# A nanobody against a Roadblock/LAMTOR2 domain, mutation by mutation

A phenylalanine lay exposed on a strand of the target, a Roadblock/LAMTOR2 domain-containing protein from Desulfomonile tiedjei, between an acidic helix and a patch of aliphatic side chains.

Target sequence: MADLVLTKQSLDRIDEILGNLLGRSGAHTVLLIDKAGQLISFQGSMDQEKVASLAALTAANYGATTAIARLFGEEEFTLLFHKGKVENIHFSNVGDEYLMITIFNNNTHLGLVRLEVRKGLEEIEAMFAENLRQWFNT

Starting nanobody: QVQLVESGGGLVRPGGSLRLSCAASGSIFNIRYMGWYRQAPGKQRELVARINGSGRTYYADSVKGRFTISRDNAKNAVYLQMNSLKPEDTAVYYCNAFKVFSAVSSYWGQGTQVTVSS

The predicted pose of the binder on its target:
Amino acid sequence: MADLVLTKQSLDRIDEILGNLLGRSGAHTVLLIDKAGQLISFQGSMDQEKVASLAALTAANYGATTAIARLFGEEEFTLLFHKGKVENIHFSNVGDEYLMITIFNNNTHLGLVRLEVRKGLEEIEAMFAENLRQWFNT
Amino acid sequence: QVQLVESGGGLVRPGGSLRLSCAASGSIFNIRYMGWYRQAPGKQRELVARINGSGRTYYADSVKGRFTISRDNAKNAVYLQMNSLKPEDTAVYYCNAFKVFSAVSSYWGQGTQVTVSS
């Protein structure tokens, strides 16, 4: 199923969704990654060398926190968020195979970021569902 | 690999214009984004503008409305039109090409100096 997301057209659409999310949320960087830490798409001001490293680290972080959640009988925690003095990182699932990582500072706040991330998730998931239907209807 | 060759930098007075060019060669079929970064002495390198294969653009707030990134796919080239230049735009400007799903994600040009001074 990874190939359904990774067409040029799908990647261009994801870039648009992330760009709009960035503008509406006030976040400075947003990534879409797979659970293995591969970078799919990103938008924002962070240097891409840092973005590539962040993709690997946040995938590992998510995997560890999911394992912790399962010790408590949870499939996953419903909010995963790291608050720093300046930089904050919000995690969200996109379907079963991807993560959205949103990085923001004091120019915005978690409530707005969560709202706009949810809108972006719905757009991406709708795109995944349409691509999957098209594949099975051939 | 990917080679990037920049041109178009120079000295210009405040309010002036410059056009930077970047030609890409080599294994370019997997490039997802191309763009321009800049680095002033003593500062971190910062994104100026980025463009994807279908023409979607991203600009840093400090350059919106003054700079325009464009792409010529036939020439495998990216351009940065810089208008209404200010002294704070003085920096080395680097062309960048970025691949996703690659062990080497980023390729950089050697940089071209832009100086905005009276």
């Amino acid at each position: 199923m990874a190939d359904l997301v990774l067409t040029k057209q799908s990647l261009d659409r994801i870039d648009e969704i992330l760009g709009n999310l960035l503008g509406r949320s006030g976040a400075h960087t947003v990534l879409l990654i797979d659970k293995a830490g591969q970078l799919i798409s990103f938008q924002g001001s962070m240097d891409q060398e840092k973005v590539a490293s962040l993709a690997a680290l946040t995938a590992a972080n998510y995997g560890a926190t999911t394992a912790i959640a399962r010790l408590f009988g949870e499939e996953e925690f419903t909010l995963l968020f790291h608050k720093g003095k300046v930089e904050n990182i919000h995690f969200s699932n996109v379907g079963d195979e991807y993560l959205m990582i949103t990085i923001f500072n004091n120019n915005t706040h978690l409530g707005l970021v969560r709202l706009e991330v949810r809108k972006g998730l719905e757009e991406i998931e709708a795109m995944f569902a349409e691509n999957l239907r098209q594949w099975f209807n051939t | 690999q990917v080679q990037l060759v920049e041109s178009g930098g120079g000295l210009v007075r405040p309010g002036g214009s410059l056009r930077l060019s970047c030609a890409a060669s080599g294994s370019i079929f997997n490039i997802r984004y191309m763009g321009w970064y800049r680095q002033a002495p003593g500062k971190q390198r910062e994104l100026v503008a980025r463009i994807n294969g279908s023409g979607r653009t991203y600009y840093a707030d400090s350059v919106k409305g003054r700079f325009t990134i464009s792409r010529d796919n036939a020439k495998n080239a990216v351009y940065l039109q810089m208008n209404s230049l200010k002294p704070e735009d003085t920096a080395v400007y680097y062309c960048n090409a970025f691949k996703v799903f690659s062990a080497v994600s980023s390729y950089w040009g050697q940089g071209t100096q832009v100086t905005v001074s009276s």

That residue, target Phe42, touched the binder's Tyr33, Arg50 and Phe98, from the binding loops CDR1, CDR2 and CDR3 respectively. Numbering ran sequentially along each chain and followed no antibody scheme. Every structure and binding effect described here was computed, not measured. Each step mutated the best design so far, called the incumbent.

## Step 1: R50Q and N52R

R50Q with N52R underperformed the starting design in silico. In CDR2, Arg50 had rested on target Phe42 and hydrogen-bonded to the Gly44 backbone, while Asn52 had bonded to target Asp15. The variant could not be placed reliably, so the fate of those contacts was unknown.

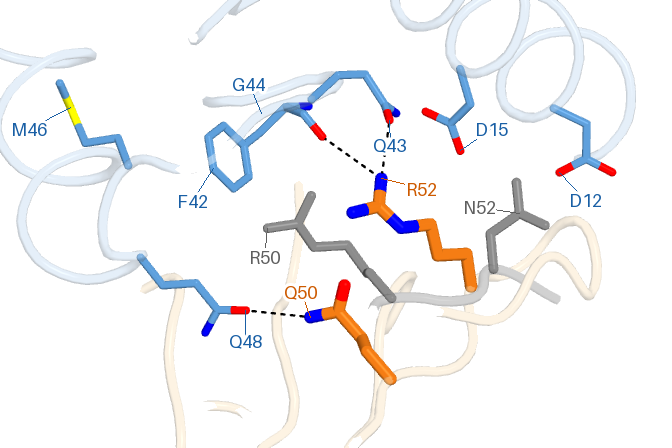
R50Q and N52R near target Asp15, Phe42 and Gly44, with old side chains gray, new ones orange and target residues blue. Each close-up shows one of several predicted models, with close polar atoms joined by dashes; the description keeps to bonds found in a majority of the models.

## Step 2: S54A and S106E

The modelled interface deteriorated with S54A and S106E. Binder Ser54 had touched target Asp12, and Ser106 in CDR3 had hydrogen-bonded to target Gln48. No dependable structure emerged. Glutamate may have been unwelcome near target Glu49, but neither mutation was tested alone.

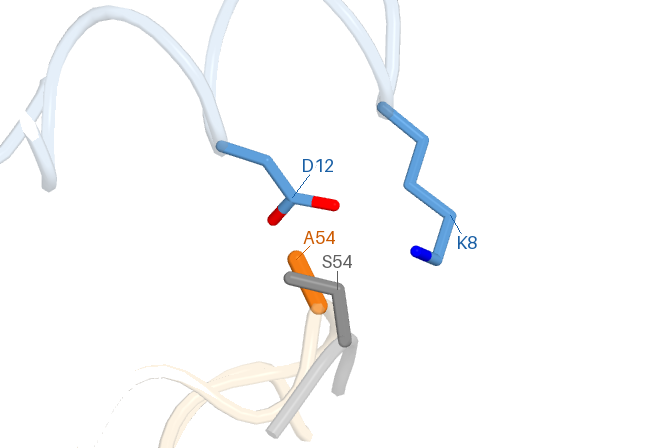
S54A near target Lys8 and Asp12, with the variant laid onto the earlier design's pose.

## Step 3: S54E and R56N

Together, S54E and R56N fell behind the incumbent in silico. Binder Ser54 had sat against target Asp12, while binder Arg56 had touched Gly19 and hydrogen-bonded to Asn20. The new contacts were uncertain, but adding a negative charge and removing a positive one plausibly suited this acidic helix poorly.

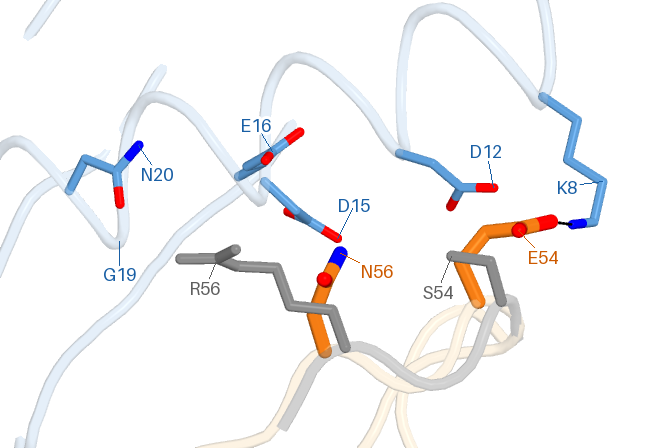
S54E and R56N beside target Asp12, Glu16, Gly19 and Asn20.

## Step 4: N52R

On its own, N52R underperformed in silico. The binder's compact Asn52 had hydrogen-bonded to target Asp15, and the arginine variant had no trustworthy placement. Arginine might seem a natural partner for aspartate, but its length may have been too much for the space.

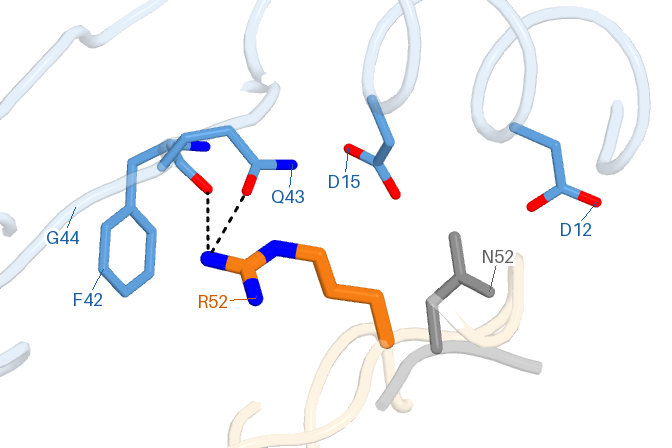
N52R among target Asp15, Phe42 and Gln43.

## Step 5: S54Y and R56N

With S54Y and R56N the modelled interface improved, and both were carried forward. Where binder Ser54 had touched only target Asp12, Tyr54 lay along Asp12, Asp15 and Glu16 and hydrogen-bonded to Glu16. Binder Asn56 traded the arginine's contacts with Gly19 and Asn20 for packing and a hydrogen bond at target Gln43.

The step 3 variant differed only at position 54, so tyrosine was preferred to glutamate there, probably because a neutral ring could cover acidic residues without repelling them. The contribution of R56N was not isolated.

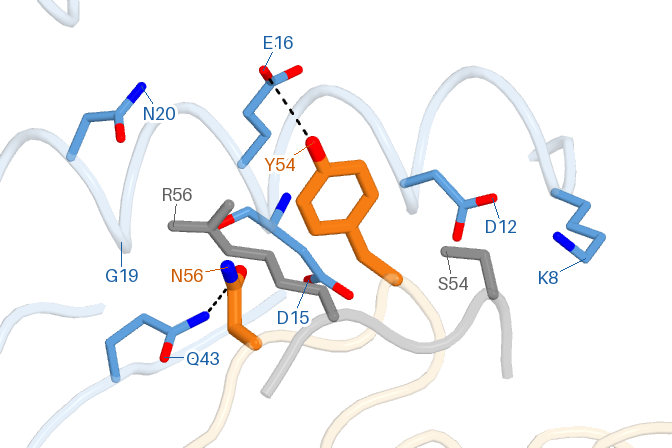
S54Y and R56N with target Asp12, Asp15, Glu16 and Gln43.

## Step 6: R32M

R32M made the modelled interface deteriorate sharply. Arg32 in CDR1 had leaned on target Leu11 and formed salt bridges with Asp12 and Asp15. The variant found no convincing position. Methionine offered a long, flexible chain without the charge, which suggested that the salt bridges mattered.

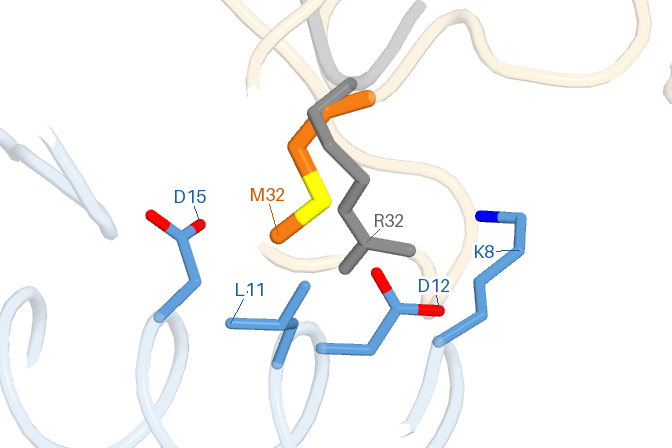
R32M beside target Leu11, Asp12 and Asp15.

## Step 7: Y33E and S102Y

The pair Y33E and S102Y underperformed by a wide margin in silico. Binder Tyr33 had packed against target Phe42 and hydrogen-bonded to its backbone and to Ser41. In CDR3, the Ser102 backbone had bonded to target Gln38. Without a reliable new structure, a lost ring at 33 and crowding at 102 both remained possible causes.

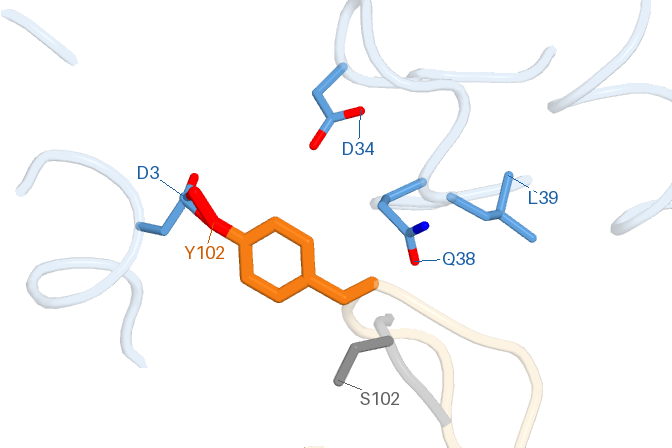
S102Y near target Gln38 and Leu39.

## Step 8: S106Q

A large deterioration of the modelled interface followed S106Q. Binder Ser106 had hydrogen-bonded to target Gln48, and the variant's contacts could not be established. Glutamine can also form hydrogen bonds, so its extra length was a likely problem, consistent with the similarly long glutamate in step 2.

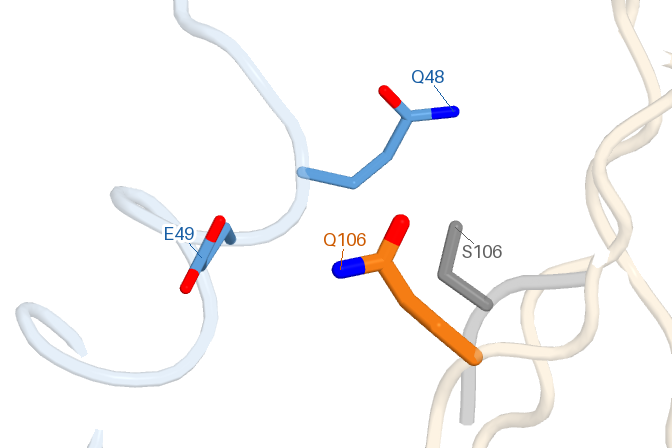
S106Q next to target Gln48 and Glu49.

## Step 9: Y33Q and F98Q

Combining Y33Q and F98Q left the design far behind the incumbent in silico. Both binder rings had pressed against target Phe42, and Phe98 had also reached Leu39 and Gln48. No clear binding geometry resulted. Flexible polar amides were probably poor substitutes for broad aromatic surfaces.

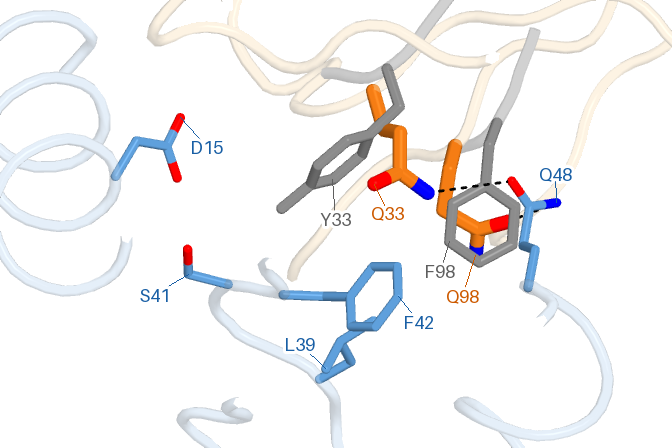
Y33Q and F98Q around target Leu39, Ser41, Phe42 and Gln48.

## Step 10: Y33K and S102D

Under Y33K and S102D, the modelled interface deteriorated greatly. Charged residues replaced binder Tyr33, which had engaged target Ser41 and Phe42, and binder Ser102, whose backbone had bonded to Gln38. The complex was too uncertain to interpret. Each replacement of Tyr33 had fared badly, though always alongside another mutation.

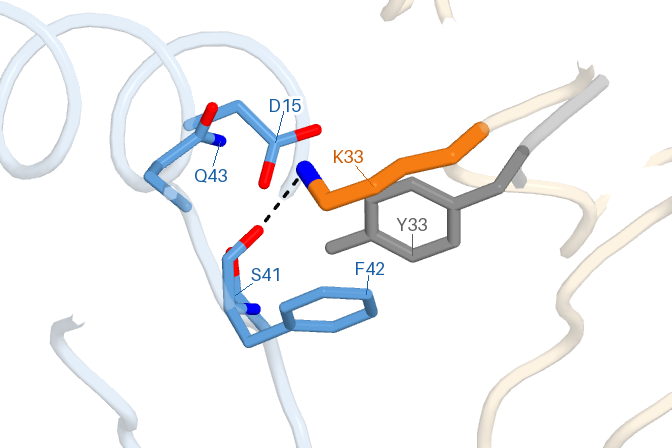
Y33K near target Asp15, Ser41 and Phe42.

## Step 11: R32Y and Y54F

R32Y plus Y54F heavily underperformed in silico. The binder gave up the charge that had paired with target Asp12 and Asp15, along with the Tyr54 hydroxyl, the likely donor to target Glu16. It could not be positioned with confidence. Judging from step 6, losing Arg32 might have been enough.

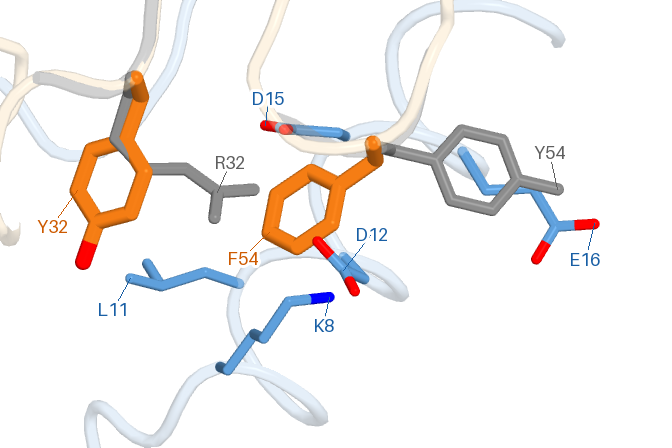
R32Y and Y54F near target Asp12, Asp15 and Glu16, with the variant laid onto the earlier design's pose.

## Step 12: N52F and F98M

The incumbent outperformed the N52F and F98M variant in silico. Binder residue 52 shifted its packing from target Asp15 to Phe42 and Gln43. Binder Met98 kept target Gln48 but lost Leu39 and Phe42. That loss, or the bulk at 52, may have outweighed new hydrogen bonds from binder Arg32 to the target's Leu11 backbone, and from binder Tyr33 and the Gly53 backbone to Asp15.

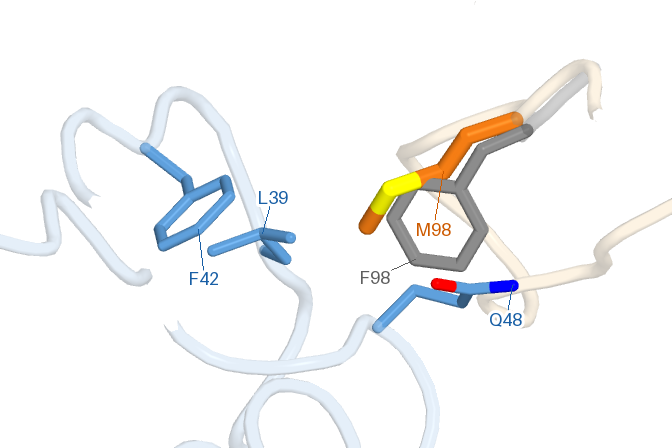
F98M with target Leu39, Phe42 and Gln48.

## Step 13: N52D

N52D outperformed the incumbent in silico and was kept. Like the asparagine before it, binder Asp52 touched target Asp15, but it also hydrogen-bonded to Gln43, and binder Asn56 gained a bond to the Asp15 backbone. These gains apparently outweighed the closeness of like charges. Considered with the arginine and phenylalanine variants, this suggested that size and hydrogen-bond geometry mattered more than charge here.

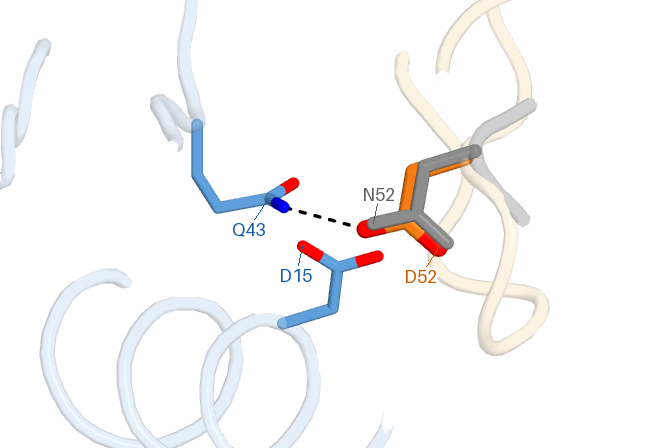
N52D beside target Asp15 and Gln43.

## Step 14: F101D and S102Q

The modelled interface deteriorated severely with F101D and S102Q. Phe101 in CDR3 had nestled against target Leu6, Leu11 and Ile40, with a backbone-to-backbone hydrogen bond to Leu39, and the binder's Ser102 backbone had bonded to Gln38. Both new residues merely grazed Gln38.

The effects reached CDR1. Arg32 lost its salt bridge to target Asp12 while gaining a bond to the Ile40 backbone, and Tyr33 lost its bond to target Ser41. A charge facing the hydrophobic patch was a plausible cause, though it was not tested separately.

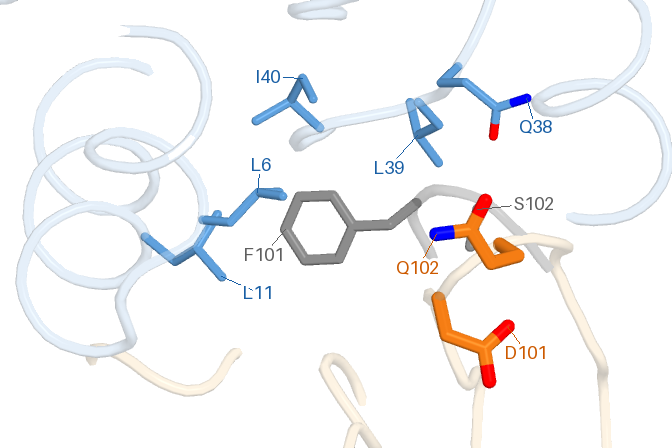
F101D and S102Q near target Leu6, Leu11, Gln38 and Ile40.

## Step 15: Y58K and V104I

Y58K with V104I fell far short of the incumbent in silico. Tyr58 in CDR2 had covered target Gly44 and Ser45, and Val104 in CDR3 had touched target Ala52. No credible arrangement was obtained, leaving it unclear whether the lost ring or the larger aliphatic side chain was responsible.

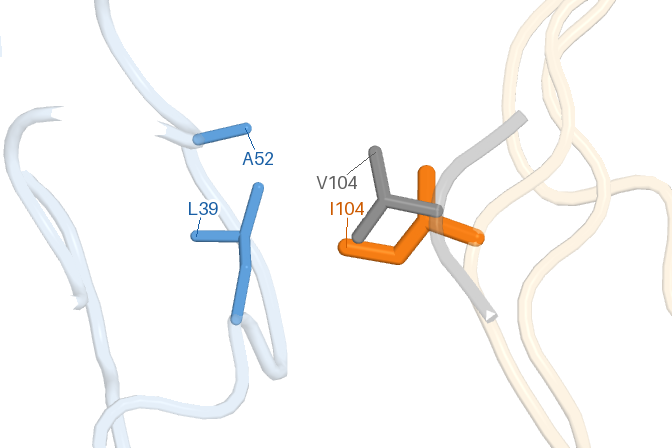
V104I near target Leu39 and Ala52, with the variant laid onto the earlier design's pose.

## Step 16: S102G and A103P

S102G and A103P improved the modelled interface, and both joined the incumbent. Binder Gly102 kept serine's backbone hydrogen bond to target Gln38, and binder residue 103 made no lasting target contact before or after. The contacts therefore did not explain the gain. Glycine permits unusual backbone angles and proline restricts them, so the pair may have favored a suitable CDR3 turn.

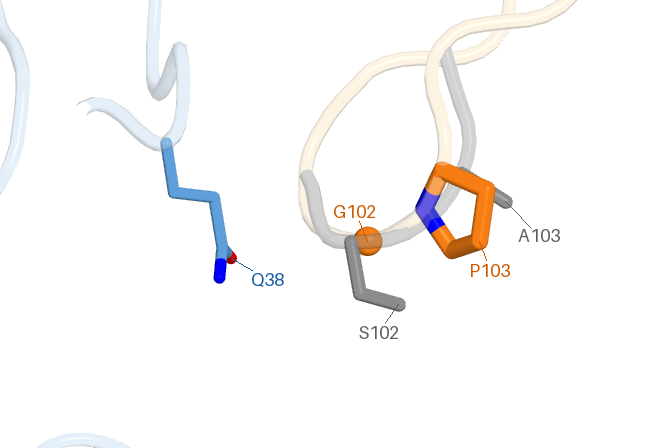
S102G and A103P beside target Gln38.

## Step 17: N96T and V100L

In silico, N96T and V100L underperformed greatly. Binder Thr96 still hydrogen-bonded to target Gln48, and binder Leu100 still touched Leu39. Elsewhere, binder Tyr37 gained a bond to target Asp47 and Phe98 reached target Val51, but the backbones of binder Tyr54 and Gly102 lost their bonds to Asp15 and Gln38, respectively. The nanobody may have shifted, although the contacts hardly explained so large a drop.

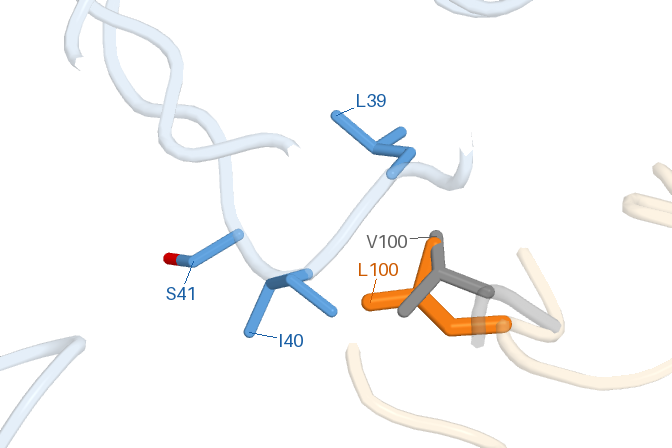
V100L with target Leu39, Ile40 and Ser41.

## The final design

The overall best came from step 16 and carried N52D, S54Y, R56N, S102G and A103P. It far outperformed the start in silico, and its interface was predicted with moderate confidence.

Final sequence: QVQLVESGGGLVRPGGSLRLSCAASGSIFNIRYMGWYRQAPGKQRELVARIDGYGNTYYADSVKGRFTISRDNAKNAVYLQMNSLKPEDTAVYYCNAFKVFGPVSSYWGQGTQVTVSS

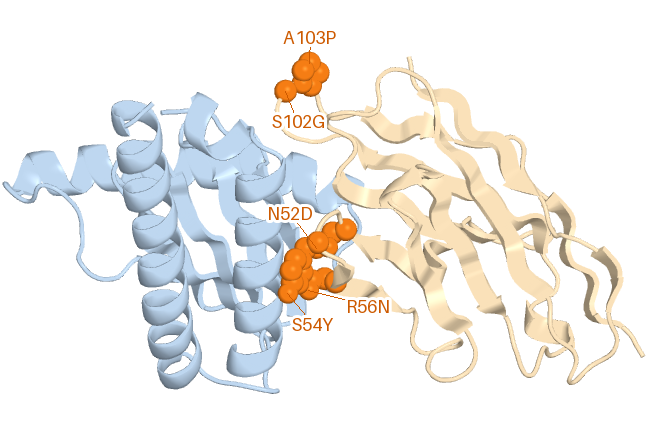
The whole final complex, with the target pale blue, the binder pale orange and side chains that differ from the start as orange spheres.

## What this target wanted from a binder

Along the target's acidic helix, the predictions favored a positive binder Arg32 against Asp12 and Asp15, and a tyrosine at 54 able to cover the helix and bond to Glu16. Binder position 52 suited a short polar side chain, with aspartate reaching target Gln43.

Around target Phe42 and the neighboring aliphatic patch, they favored keeping aromatic rings at binder positions 33, 98 and 101, although that evidence came from paired mutations. They also favored a small Ser106 facing target Gln48, and the Gly102 and Pro103 pair in CDR3.

The predictions argued against removing the charge at binder position 32, exchanging interface rings for flexible or charged side chains, and lengthening residues 52 or 106. Even conservative changes at 96 and 100, made together, carried a large predicted cost.